A binder for this site on the glutamine synthetase repressor, a MerR family transcriptional regulator from Bacillota, faced a mixed surface. Hydrophobic side chains lay among acidic and basic ones, and covering the former risked cutting the latter off from water. All structures and binding outcomes here were computed predictions, not laboratory measurements.

Target sequence: MNHDIPDHMATFPISVVKDLTKLSGRQIRYYEEQGLISPVRNEGNRRMFSLHDIDRLKQIKKLIDQGINIAGIKAMLKD

Starting minibinder, 77 residues: SDENEELSEEEFEELAEALVNLMPKVKSPEDLKIMKEIAEILKKRLKRMRPSRRVIKILEKVKRIIAVLAAIEAAAQ

Co-folded model of the target and the binder:
Amino acid sequence: MNHDIPDHMATFPISVVKDLTKLSGRQIRYYEEQGLISPVRNEGNRRMFSLHDIDRLKQIKKLIDQGINIAGIKAMLKD
Amino acid sequence: SDENEELSEEEFEELAEALVNLMPKVKSPEDLKIMKEIAEILKKRLKRMRPSRRVIKILEKVKRIIAVLAAIEAAAQ
Repeated sequence: MNHDIPDHMATFPISVVKDLTKLSGRQIRYYEEQGLISPVRNEGNRRMFSLHDIDRLKQIKKLIDQGINIAGIKAMLKD
Repeated sequence: SDENEELSEEEFEELAEALVNLMPKVKSPEDLKIMKEIAEILKKRLKRMRPSRRVIKILEKVKRIIAVLAAIEAAAQ
């Protein structure tokens, strides 16, 4: 488990994450709903992403670009 | 619609500080690449902002962060 990274280090807002991953905000929220990432909420109730979240989203982007559907993505990335 | 695409000067400074705080905790080449990409995004966005003393100071900090990350990446290869 990647619990050794404190929550206060999850500081990257979705606008930066969209640029990094080339995913839409809707896609990012959908992957959170699917349990593939776990961003935290700041005091303003905004999603804040860790490096782990971003790395996972970049992996998802690669799989989508290869034509892999959500069921395949879940199978490949979930433990 | 966009979710607050514009970042304030304060938010830029907080993000730069986050990168500084994460540097000693970086465990993988993948994390280094992501941090460098984040820093490059911050640099590009800061360059498009109206210059102020605060923006200039943050931009110089981001440039130094990029240089340090590149050096760490090169040493790890």

The first step changed the binder's N-terminal loop, with D to E at position 2 and E to Y at position 5. D2 had no steady contact, while E5 formed a salt bridge with the target's K18. The bottom line on this pair was improved predicted binding, and it became the running best. Y5 lay against target R46, and E2 grazed target I14. Aromatic rings suit arginine's flat charged group, but neither substitution could be credited alone.

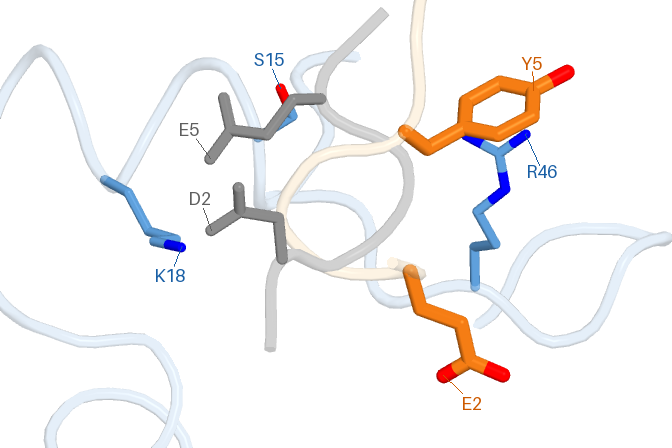
E to Y at position 5 and D to E at position 2 near target S15, K18 and R46, with old side chains gray, new ones orange and target residues blue. Throughout, dashed lines are the polar contacts of just the one model drawn; the description keeps to bonds found in a majority of the models.

The second step combined Y to E at position 5, removing the ring from target R46, with K to R at position 44, a helix 2 site without steady contact. This binder was a comparable predicted hit to the running best, which stayed. E5 formed a salt bridge with target R46, and R44 found no partner. Charge pairing apparently could stand in for ring packing.

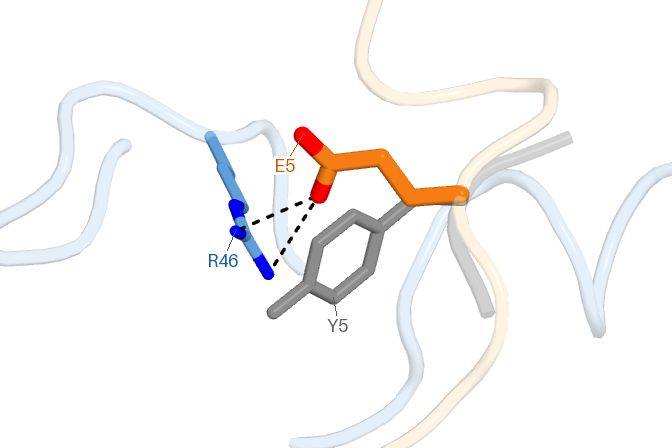
Y to E at position 5, beside target R46.

Next came E to D at position 30 and I to V at position 34, in helix 2. E30 brushed the target's D55, while I34 nestled among its L51, I54, D55 and K58. With these substitutions, modelled binding came out weaker than for the running best. D30 behaved like E30, but V34 reached only target L51 and K58, suggesting that the smaller side chain underfilled the site.

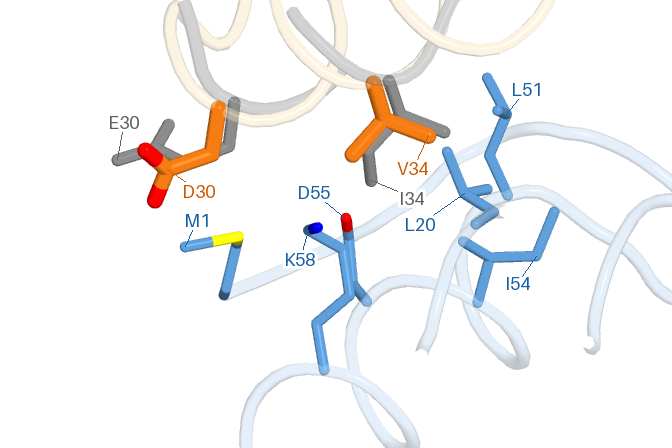
I to V at position 34 and E to D at position 30, with target L51, I54, D55 and K58.

The fourth step made K to E at position 43, which had no steady contact, and R to K at position 45. R45 hydrogen-bonded to the backbone and side chain of target S15 and formed a salt bridge with target D19. Predicted binding was essentially unaffected, and the running best stood. K45 kept only the salt bridge, while packing shifted elsewhere, so positive charge may have been enough.

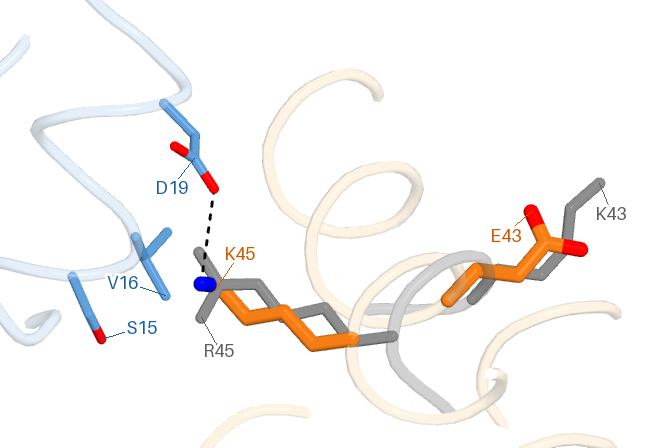
R to K at position 45 and K to E at position 43, with target S15, V16 and D19.

The fifth step paired Y to D at position 5 with E to L at position 37. Y5 rested on target R46, and E37, in helix 2, formed a salt bridge with target K58. The binder was a far weaker predicted hit than the running best and could not be placed reliably. No contacts could explain this, although losing a charge pair was a plausible cause.

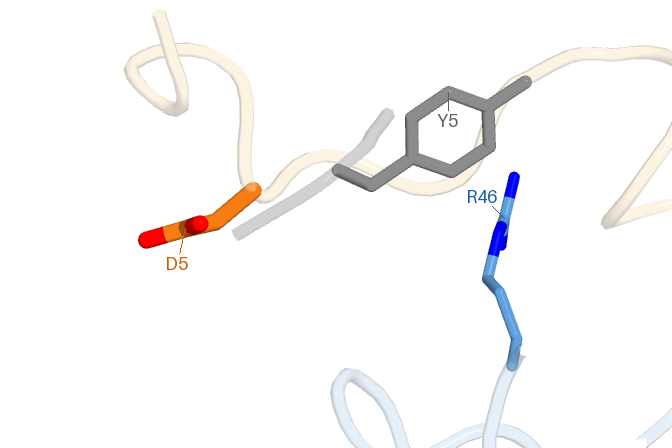
Y to D at position 5, laid onto the earlier design's pose beside target R46.

E to Y at position 37 then accompanied I to Q at position 38. E37 paired with the target's K58, and I38 sat against its F12, V16 and L20. With both, computed binding came out far weaker than for the running best, and the pose was uncertain. A polar amide on a hydrophobic patch, the missing acid, or both could have been responsible.

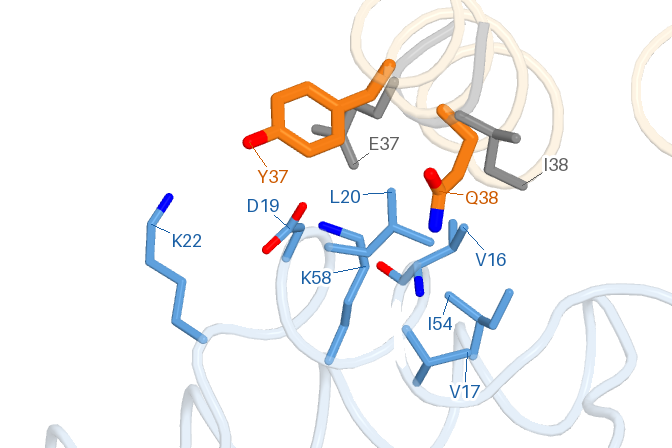
I to Q at position 38 and E to Y at position 37, laid onto the earlier pose near target V16, L20 and K58.

The seventh step made E to T at position 3 and E to I at position 37. The loop's E3 lay against target K18 and G25, with salt bridges to target K18 and R29, while E37 bridged to target K58. The bottom line was much poorer predicted binding. No dependable pose emerged, perhaps because two acids facing basic residues had gone together.

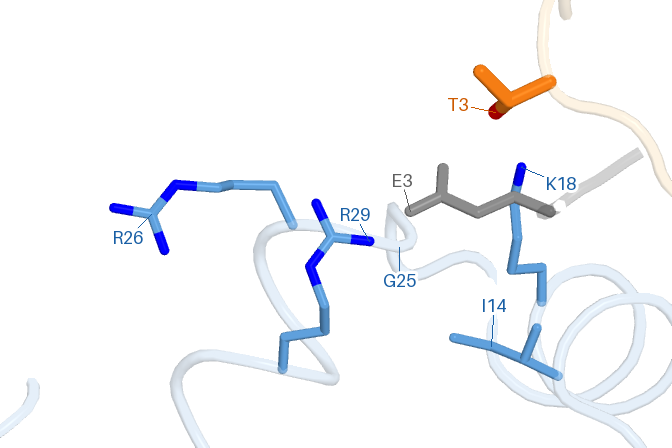
E to T at position 3, laid onto the earlier pose near target K18, G25 and R29.

The eighth step tried E to L at position 3 and I to M at position 38, replacing the partners of target K18 and R29 and of the hydrophobic patch around target F12. This binder was predicted to be a far weaker hit than the running best, with no trustworthy placement. Leucine could not form salt bridges, and flexible methionine may have fitted less well than branched isoleucine.

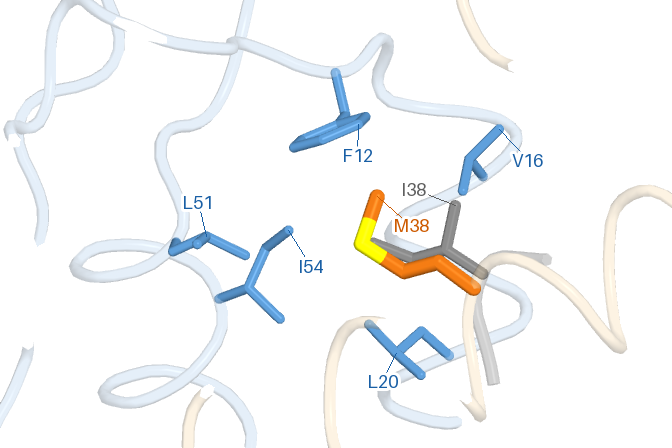
I to M at position 38, with target F12, V16 and L20.

K to R at position 44 returned, now with R to Q at position 45. K44 had no steady partner, whereas R45 held target S15 and D19. With this pair, modelled binding came out weaker than for the running best. Q45 only skimmed target S15, V16 and D19. R44 took over the salt bridge, but a charge supplied from next door apparently did not compensate.

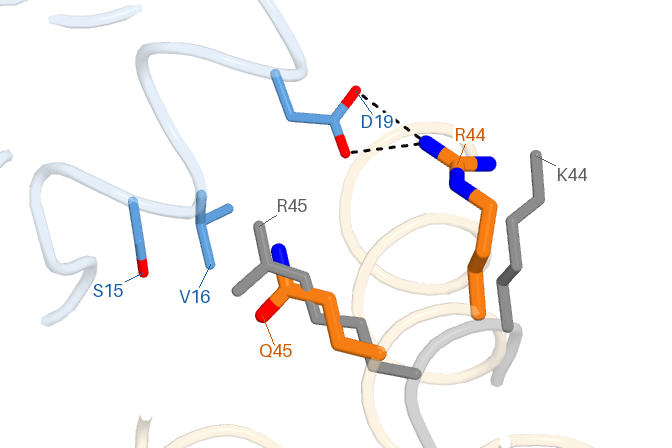
R to Q at position 45 and K to R at position 44, with target S15, V16 and D19.

The tenth step made K to R at position 25 in helix 1 and D to L at position 31 in helix 2. K25 grazed target I5, and D31 lay against target L51. The result was improved predicted binding and a new running best. R25 settled on target P6, as did the binder's L22, while L31 covered target D7, L51 and D55. Leucine plausibly suited a hydrophobic neighbor flanked by acids better than aspartate had, though its share was not isolated.

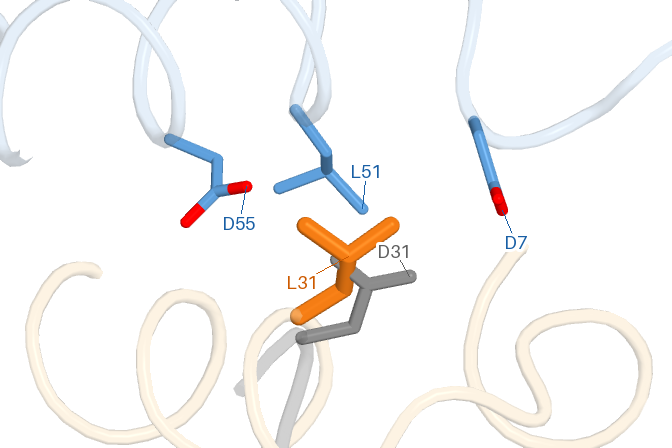
D to L at position 31, with target D7, L51 and D55.

L to S at position 7 followed, with E to L at position 37. The loop's L7 lightly touched target P13 and V16, and E37 paired with target K58. The binder was a far weaker predicted hit than the running best, and its pose was unresolved. Every replacement of E37 had now fared this way, which implicated the salt bridge, although each had come with a second substitution.

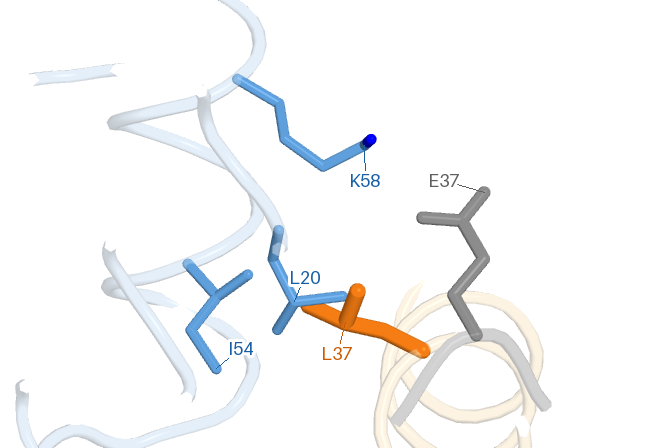
E to L at position 37, laid onto the earlier pose near target L20, I54 and K58.

The twelfth step joined K to R at position 44 with R to E at position 64, in helix 3. Neither old residue steadily touched the target. With these, computed binding came out about equal to the running best, which was retained. R44 just reached target D19 and E64 made no steady contact, consistent with both being peripheral.

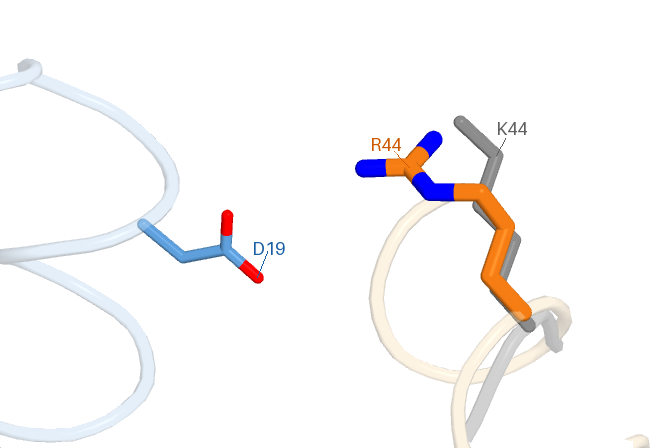
K to R at position 44, beside target D19.

Then came E to D at position 3 and A to L at position 18. E3 by now lay on the target's I14 and G25 and paired with its R29, while A18, in helix 1, brushed target T11. The bottom line was poorer predicted binding. D3 kept the salt bridge but lost target G25, and L18 pressed against target T11 and F12. Shorter reach or crowding by leucine might have outweighed the added packing.

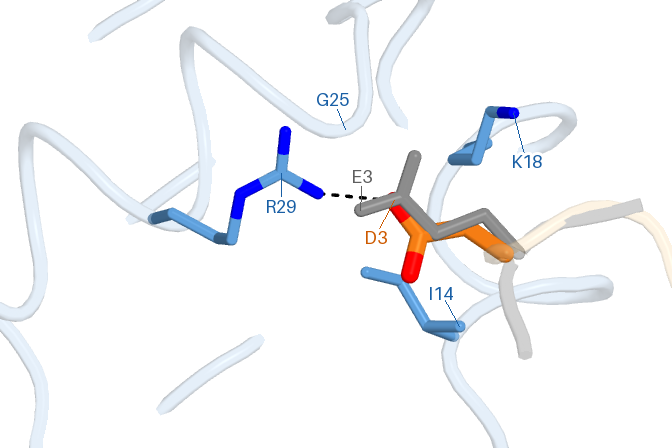
E to D at position 3, with target I14, K18, G25 and R29.

The fourteenth step made Y to F at position 5 and L to F at position 19. Y5 lay against and hydrogen-bonded to target R46, and L19, in helix 1, touched target F12. This binder was a comparable predicted hit, so the running best remained. F5 shifted to target K18 and made a backbone hydrogen bond to target S15, while F19 still met target F12. The new contacts seemingly balanced those lost.

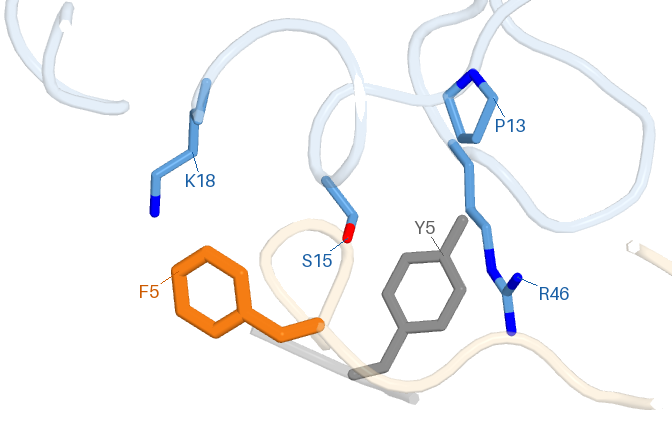
Y to F at position 5, with target P13, S15, K18 and R46.

I to F at position 38 was combined with R to N at position 45. I38 covered target F12, V16 and L20, and R45 engaged target S15 and D19. With both, predicted binding came out far weaker than for the running best. F38 touched the same patch, but N45 had no steady contact, and the binder's L15 lost target F12. Lost charge and excess bulk may both have contributed.

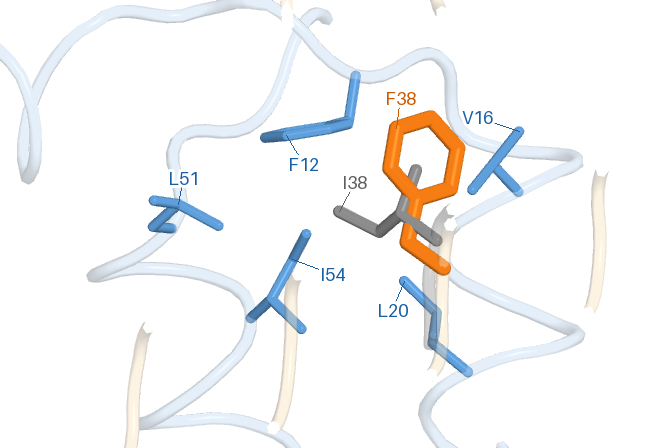
I to F at position 38, with target F12, V16 and L20.

The sixteenth step made E to K at position 11 and R to K at position 25, in helix 1. E11 formed a salt bridge with target R46, and R25 rested on target P6. The outcome was poorer modelled binding. K11 merely grazed target M48, and K25 target I5 and M9. Charge reversal beside an arginine was a likely cost, as was the lost proline contact.

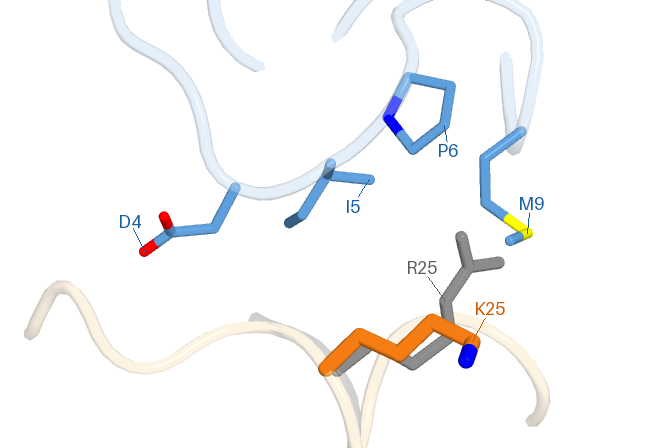
R to K at position 25, with target D4, I5, P6 and M9.

The best design overall came from the tenth step and was predicted to bind far better than the start. It carried D to E at position 2, E to Y at position 5, K to R at position 25 and D to L at position 31.

Final sequence: SEENYELSEEEFEELAEALVNLMPRVKSPELLKIMKEIAEILKKRLKRMRPSRRVIKILEKVKRIIAVLAAIEAAAQ

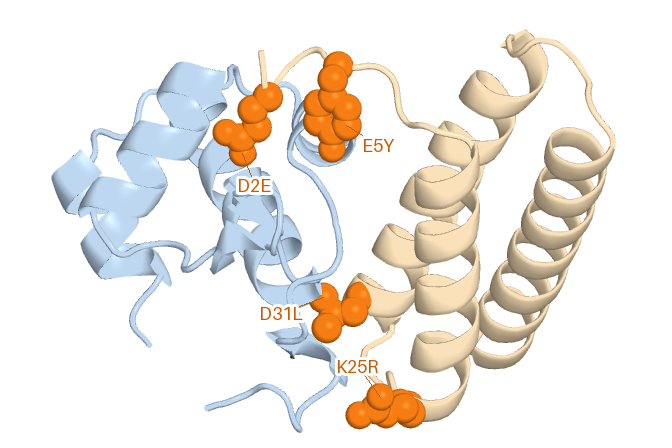
The final complex, with the target pale blue, the binder pale orange and side chains that differ from the start as orange spheres.

The predictions favored a hydrophobic center, with binder L15, L19, L22 and I38 around target F12, binder I41 on target L20, and binder L31, I34 and M35 along the target helix bearing L51 and I54. Around it they favored complementary charges: binder E3, E11 and especially E37 facing target R29, R46 and K58 respectively, and arginine or lysine at position 45 facing target D19. Arginine at position 25 was favored together with leucine at 31, while position 5 accepted tyrosine, phenylalanine or glutamate. Judging from paired substitutions, the changes to avoid were removing those charges, shortening position 3 or 34, and replacing isoleucine at position 38 with a polar, more flexible or bulkier side chain.